A site made of β-strands and short loops poses a mixed chemical problem: a binder has to cover small hydrophobic side chains while finding partners for the hydroxyls, charges and backbone groups among them. The site here belonged to urease subunit beta from Nocardia, and the binder was a nanobody. Nothing was measured at the bench, so all structures and outcomes below are computed predictions.

Target sequence: MIPGEYRLSDEPLPGGDRGAHVSVVMVNTGDRPIQVGSHLHLPEANAALEFDRAATEGCHLDIPAGTSIRFEPGVSRTVACARFGGRR

Starting nanobody: QVQLVESGGGLVQAGGSLRLSCAASGFTFSDYNTGWYRQAPGKEREFVAAIIIILDKAYYADSVKGRFTISRDNAKNTVYLQMNSLKPEDTAVYYCAVIPPGAESPDDPNNYWGQGTQVTVSS

Backbone model:
């Protein structure tokens, strides 16, 4: 830890940014639809869904809770991702 | 006004090769994902290969990896599918698709589809 550096996570604010946003492109290379729910830890998503998994460590989709994104075979989507918890 | 025309299908023996072409008119490929799907009688349409424009990268279904190669020529508004080491299970009507980035489904009404070209692989 750098001397003098103090990290206190910001408290969540209603309607405010809740963490770092990462945008990644996901491509379904499988033969069946893939559904990704709002709280799935993204590196654990179905292996047929191709994306930069390392960039999504500690992240979930930045979509309303209880919703999901459906990826049809051969479809790419650029999705926003947010970190779990309140730390940026 | 937008037209996609597939060509290059036909009858070929197992182990052979075919090259499919899909030419677009009234439309420019360079900003769109392009790909190939296929449908055999009595089966659902199946993803084969696509070029994802934002990544400039080709993706393949597992069943065709290492045998098929998708490419495109933006100057000719044409996408190609080189099919090598063909198997009887590759027999299908092959459809070219042009899919806007951000489309959620192959069935999105804003997607463009060709009429299809028959590929038949005999044993």
């Amino acid at each position: 830890m750098i001397p003098g550096e103090y990290r206190l996570s910001d408290e969540p604010l209603p309607g405010g940014d809740r963490g770092a946003h990462v945008s990644v492109v996901m491509v379904n290379t499988g033969d069946r639809p893939i559904q990704v729910g709002s709280h799935l830890h993204l590196p654990e998503a179905n292996a047929a869904l191709e994306f930069d998994r390392a960039a999504t460590e500690g992240c979930h989709l930045d979509i309303p809770a209880g919703t999901s994104i459906r990826f049809e075979p051969g479809v790419s989507r650029t999705v926003a991702c947010a970190r779990f918890g309140g730390r940026r | 006004q937008v037209q996609l025309v597939e060509s290059g299908g036909g009858l070929v023996q197992a182990g052979g090769s075919l090259r499919l072409s899909c030419a677009a008119s009234g439309f420019t490929f360079s900003d769109y994902n392009t790909g190939w799907y296929r449908q055999a009688p009595g089966k659902e349409r199946e993803f084969v290969a696509a070029i994802i424009i934002i990544l400039d990268k080709a993706y393949y279904a597992d069943s065709v990896k290492g045998r098929f190669t998708i490419s495109r020529d933006n100057a000719k508004n044409t996408v190609y599918l080189q099919m090598n080491s063909l198997k009887p299970e590759d027999t299908a009507v092959y459809y070219c698709a042009v899919i806007p980035p951000g489309a959620e489904s192959p069935d999105d009404p804003n997607n463009y589809w060709g009429q299809g070209t028959q590929v038949t692989v005999s044993s």

Numbering is sequential along each chain and follows no antibody scheme. All mutations were in the nanobody, and each trial was built on and compared with the best design so far, called the reference.

## Trial 1: L55G/S105D

L55 in CDR2 rested against target V25, while S105 in CDR3 grazed target E72 and V75. The double mutant ranked worse and could not be placed reliably on the target. Losing the leucine's hydrophobic cover may have mattered, as may adding an acid near E72.

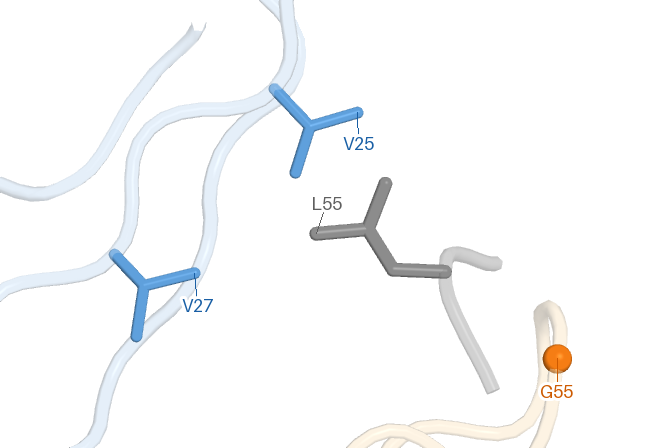
L55G overlaid on the reference pose near target V25 and V27, with the old side chain gray, the new residue orange and target residues blue. These views use one predicted model apiece and draw its polar contacts as dashes; the discussion ignores those that don't recur across predictions.

## Trial 2: I54F/L55P/Y59N

In CDR2, I54 and L55 both covered target V25, and Y59 lay against target V27 and E50. These mutations were expected to reduce affinity. No dependable binding mode emerged, possibly because a bulkier ring, a constrained backbone and a shorter polar side chain together disrupted this face.

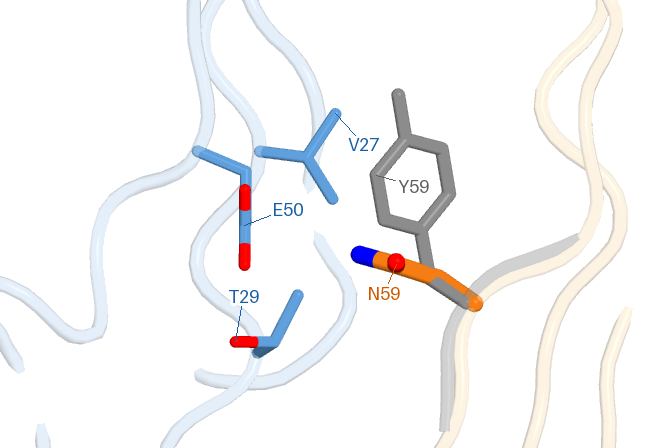
Y59N overlaid on the reference pose, with target V27, T29 and E50.

## Trial 3: G102V/A103S

G102 in CDR3 had no lasting target contact, and A103 only brushed target V75 and S76. The pair ranked worse, with an uncertain pose. So little contact explains little, though valine might have restricted a loop shape that glycine allowed.

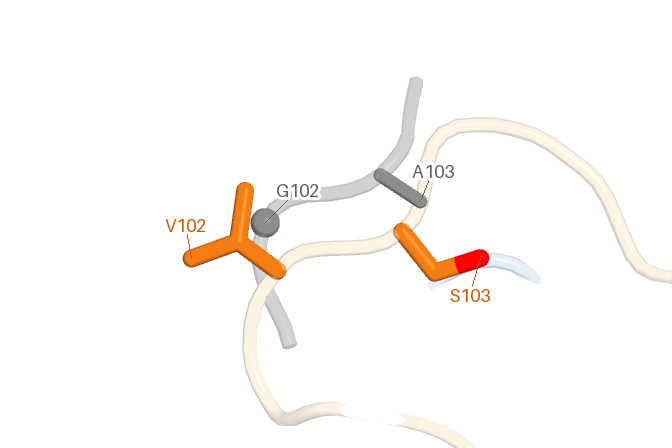
G102V/A103S, with no target residue near enough to draw.

## Trial 4: I52Q

I52 in CDR2 sat against target V27 and S76. Glutamine was expected to reduce affinity and left the complex poorly defined. Its longer, polar side chain was probably a poor match for the methyl groups of V27.

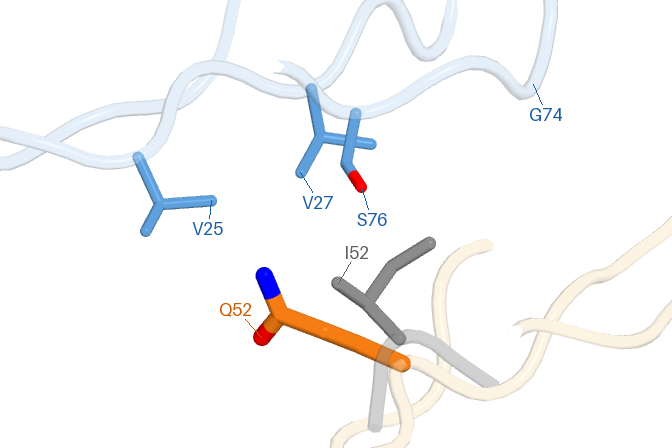
I52Q overlaid on the reference pose, with target V25, V27, G74 and S76.

## Trial 5: A50V

A50 in CDR2 just reached target G74. Valine ranked better and was carried forward. It made light contact with both target V27 and G74, suggesting that its extra methyl groups occupied a little spare room.

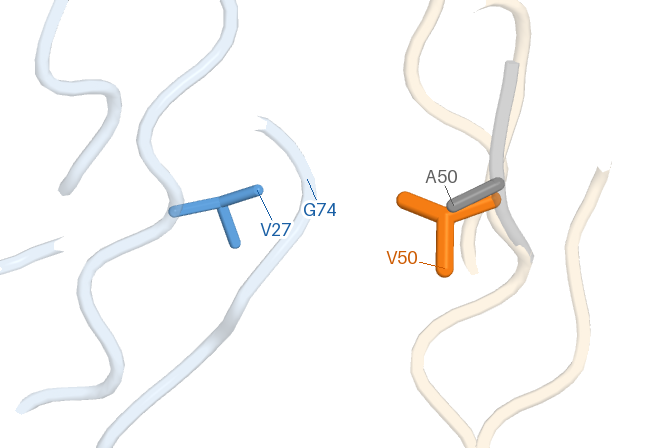
A50V beside target V27 and G74.

## Trial 6: P101H/G102D

In CDR3, P101 skimmed target S76 and G102 made no steady contact. The pair was expected to enhance affinity, and both mutations entered the reference.

H101 lay against target V25, S76, R77 and T78, hydrogen bonding to S76, T78 and the T78 backbone. D102 formed a backbone-to-backbone hydrogen bond with target S76 and also bonded to the T78 backbone. Binder E104 stopped packing against target R77, but satisfying the strand's polar groups probably outweighed that loss.

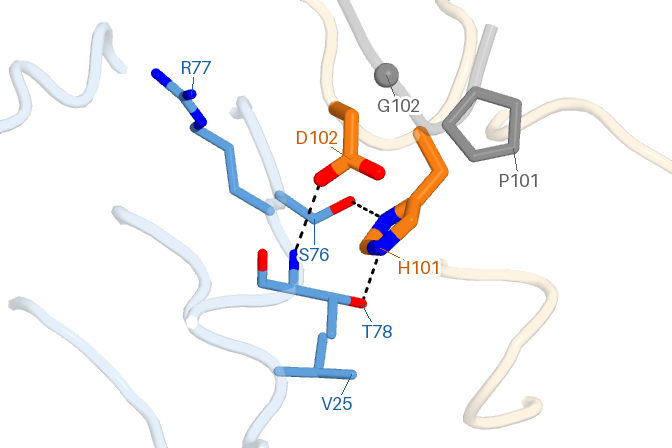
P101H/G102D with target V25, S76, R77 and T78.

## Trial 7: L55F

L55 covered target V25. With phenylalanine there, the design ranked far worse. The ring still met V25, and binder framework residue K65 gained a salt bridge to target E50, so the contacts did not explain the drop. A rigid aromatic may simply have been the less suitable shape.

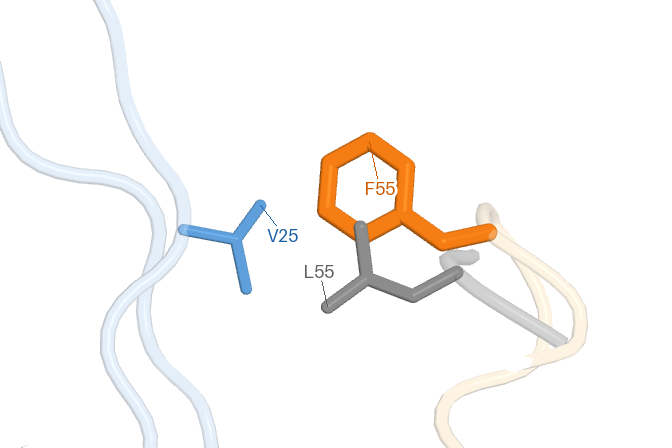
L55F beside target V25.

## Trial 8: H101L/D102S

H101 and D102 supplied hydrogen bonds to target S76 and T78. Replacing them was expected to reduce affinity. Neither new residue held a steady contact, although binder E104 again leaned on target R77. Leucine's side chain cannot hydrogen bond, and the lost polar network was the likely cost.

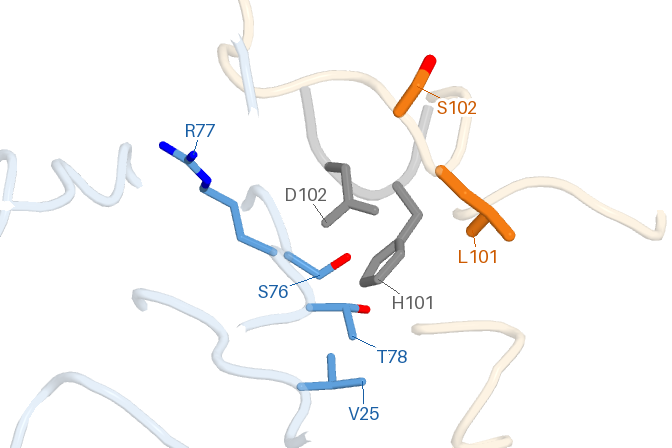
H101L/D102S with target V25, S76, R77 and T78.

## Trial 9: V50D

V50 lightly contacted target G74. Aspartate ranked far worse, and no credible pose remained. A carboxylate is costly to strip of water, which probably made it unsuitable for a space that accepted alanine and valine.

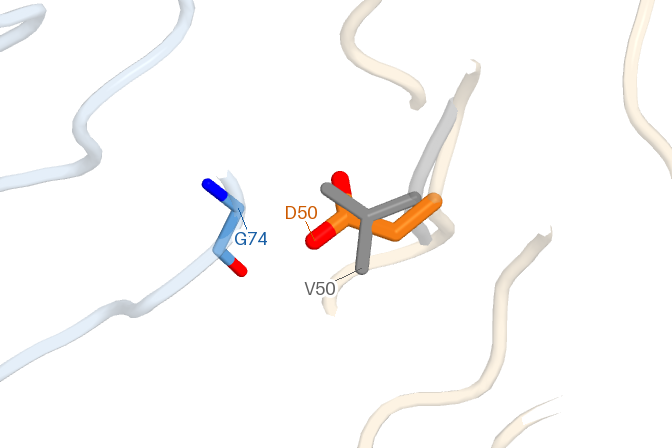
V50D overlaid on the reference pose near target G74.

## Trial 10: Y59V/H101L/E104Y

Y59 spanned target V27, T29 and E50, and H101 engaged target V25 and S76 through T78. E104 in CDR3 grazed target R70, E72, V75 and R77. The combination was expected to reduce affinity sharply, and its placement was unreliable. It removed an aromatic surface, hydrogen bonds and a charge at once, so blame could not be assigned.

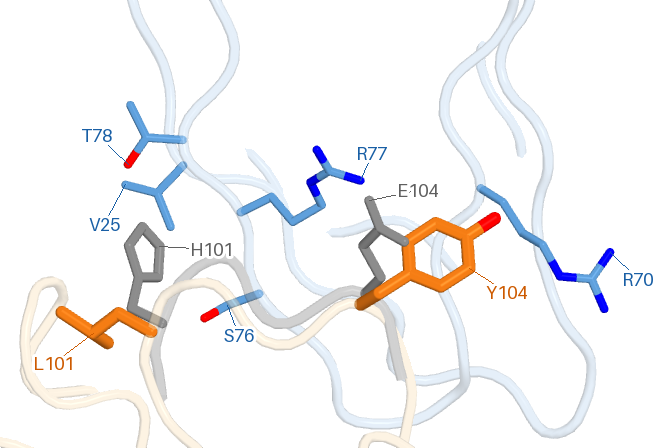
H101L/E104Y overlaid on the reference pose, with target V25, R70, S76, R77 and T78.

## Trial 11: Y59W/E104L/P106A

Y59 covered target V27, T29 and E50, E104 lay loosely near target R77, and P106 in CDR3 rested on target E72. This variant ranked far worse, with no well-defined complex. Crowding by tryptophan, the missing acid and a loosened CDR3 were all possible causes.

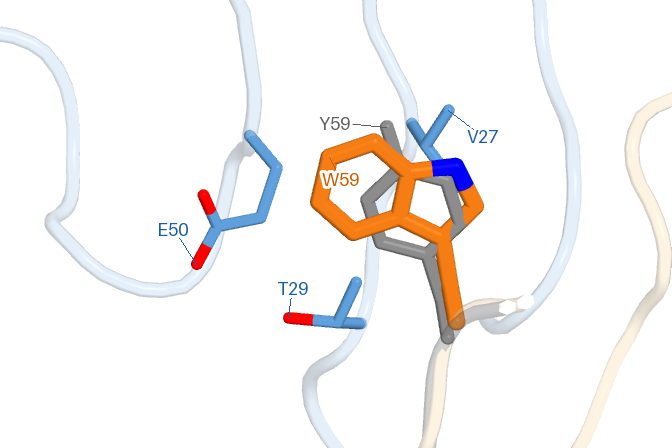
Y59W with target V27, T29 and E50.

## Trial 12: Y59K

Here the tyrosine over target V27, T29 and E50 was changed alone. The ranking was essentially unchanged, and the reference kept Y59. Lysine still contacted V27 and T29, and both it and binder K65 formed salt bridges to E50. Those charge pairs may have roughly repaid the loss of the ring.

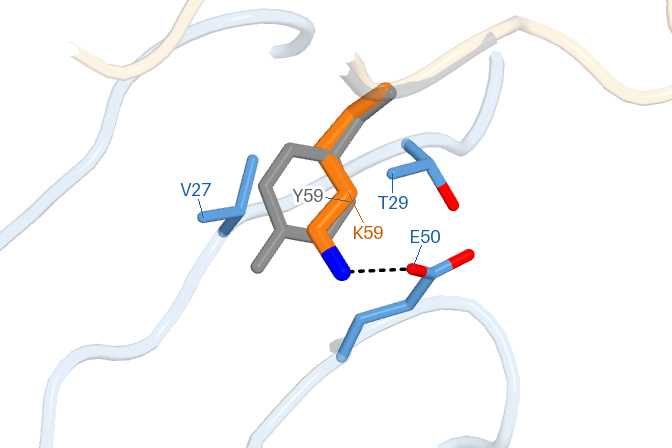
Y59K with target V27, T29 and E50, the reference overlaid on the new pose.

## Trial 13: I52V

I52 contacted target V27 and S76. Trimming it to valine was expected to enhance affinity, and this became the reference. V52 kept both contacts, while binder K65 gained a salt bridge to target E50 and H101 a hydrogen bond to the target S76 backbone. A smaller, still nonpolar side chain perhaps let the surfaces settle together better.

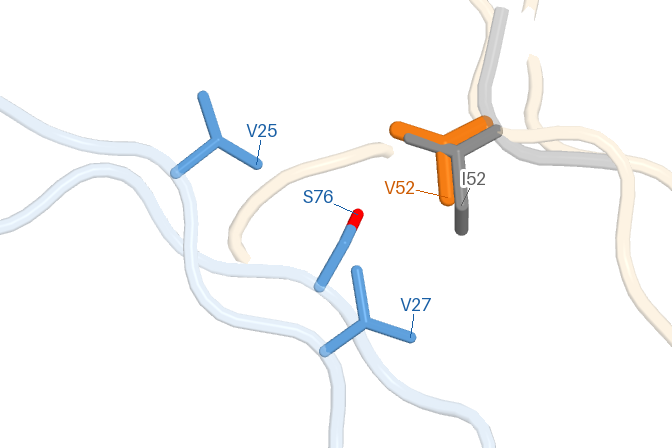
I52V with target V25, V27 and S76.

## Trial 14: T28I/I53E/L55M

T28 in CDR1 and I53 in CDR2 had no persistent target contact, whereas L55 met target V25. The triple mutant ranked better, and all three mutations were kept. Only M55 held a contact, again with V25, which binder H101 no longer touched. Flexible methionine may have fitted where phenylalanine had not, but indirect effects from I28 or E53 were also possible.

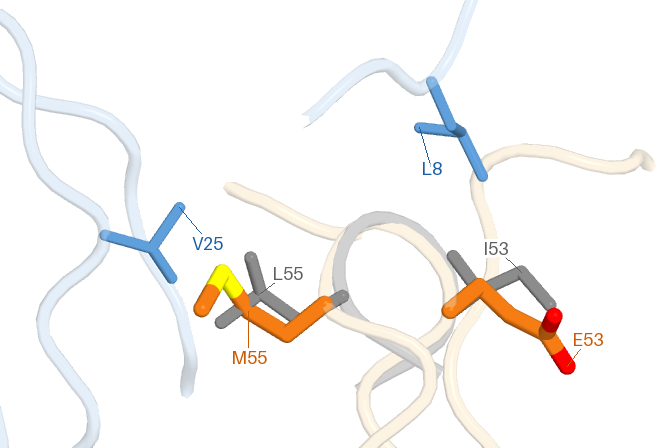
I53E/L55M with target L8 and V25, the previous reference overlaid on the new pose.

## Trial 15: N33S/Y59M/A103W

N33 in CDR1 hydrogen bonded to target S76, Y59 covered target V27, T29 and E50, and A103 now sat against target V75. The result ranked far worse. S33 only brushed S76, W103 found no stable contact, and the binder's K65 salt bridge disappeared. Since M59 kept the tyrosine's partners, the other mutations looked more suspect, though neither was tested alone.

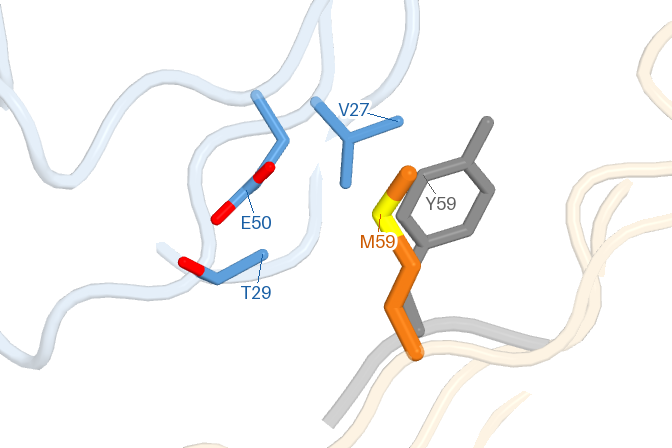
Y59M with target V27, T29 and E50.

## Trial 16: T34S/H101P

T34 in CDR1 made no regular target contact, while H101 hydrogen bonded to target S76 and T78 and lay against R77. The pair was expected to reduce affinity. S34 remained uninvolved and proline merely grazed S76, pointing to the lost histidine interactions as the likely cause.

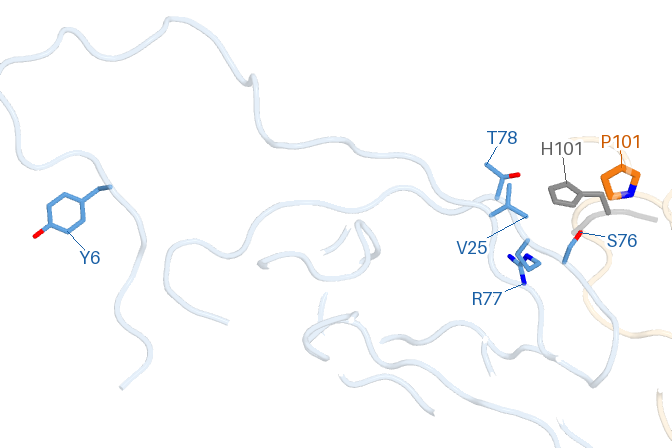
H101P with target Y6, V25, S76, R77 and T78.

## Trial 17: V50A

V50 lightly touched target V27 and G74. Returning to alanine ranked worse. A50 had no steady contact, although binder H101 regained target V25. Together with trial 5, this suggested that even light hydrophobic filling was useful here.

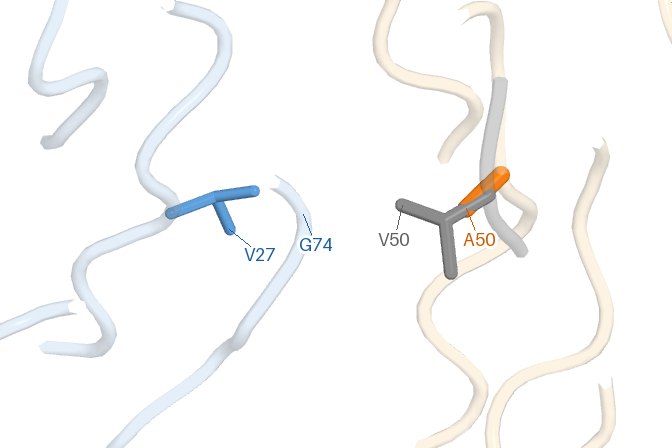
V50A beside target V27 and G74.

## Trial 18: D31N/N33Q/D102S

D31 in CDR1 had no consistent contact, N33 bonded to target S76, and D102 bonded to the target backbone at S76 and T78 while touching R77. These mutations were expected to reduce affinity greatly.

Q33 kept a hydrogen bond to S76, added others to the target backbone at G74 and S76, and pressed against V75 and S76. However, S102 lost steady contact, and H101 lost R77 and its bonds to the target backbone. The gains in CDR1 apparently could not offset the disruption of CDR3.

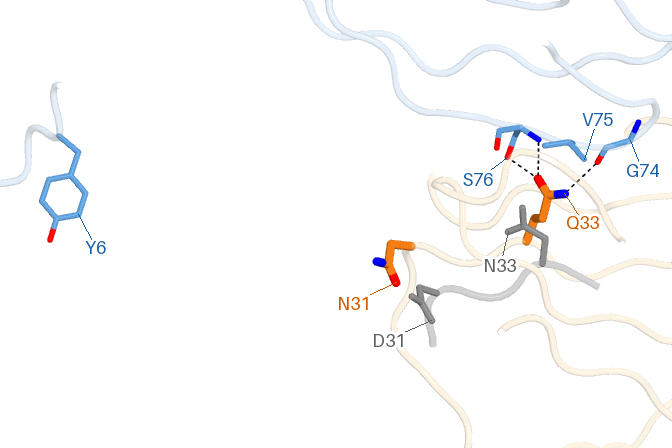
D31N/N33Q with target Y6, G74, V75 and S76.

## What the predictions favored

The best design came from trial 14 and ranked far better than the start, with a confidently predicted interface. It carried T28I/A50V/I52V/I53E/L55M/P101H/G102D.

Final nanobody: QVQLVESGGGLVQAGGSLRLSCAASGFIFSDYNTGWYRQAPGKEREFVAVIVEIMDKAYYADSVKGRFTISRDNAKNTVYLQMNSLKPEDTAVYYCAVIPHDAESPDDPNNYWGQGTQVTVSS

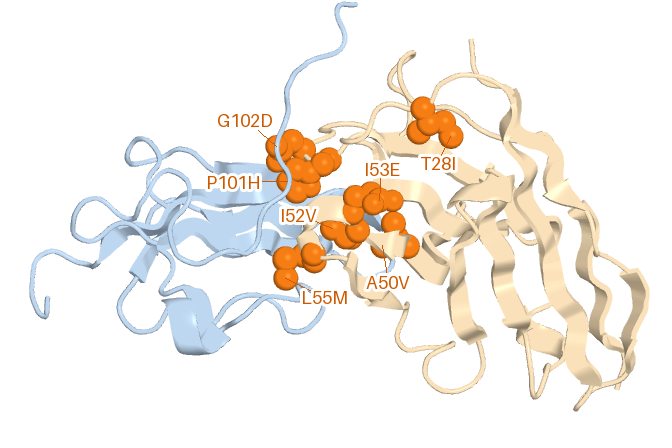
The final complex, with the target pale blue, the binder pale orange and side chains that differ from the start as orange spheres.

Along the target strand from S76 to T78, the predictions favored hydrogen-bonding partners, supplied by binder H101 and D102 with support from N33. Nearby, binder A103 and P106 rested on target V75 and E72 respectively, and binder E104 paired with target R77.

Around target V25 and V27, they favored modest nonpolar side chains: valine at binder positions 50 and 52, with I54 and methionine or leucine at 55. Binder position 59 accepted tyrosine or lysine, both able to cover target V27 and T29 while reaching E50. In the framework, F47 covered target T29, P73 and G74, and Y37 bonded to the P73 backbone, though neither was varied.

The predictions argued against aspartate at binder position 50, glutamine at 52, phenylalanine at 55, and combinations that dismantled the hydrogen bonds from 101 and 102. An extra salt bridge was a poor guide by itself, since the one from binder K65 to target E50 appeared in better, unchanged and far worse variants. The favored binder combined closely fitted aliphatic side chains over the target's valines with a CDR3 hydrogen bonded along the strand.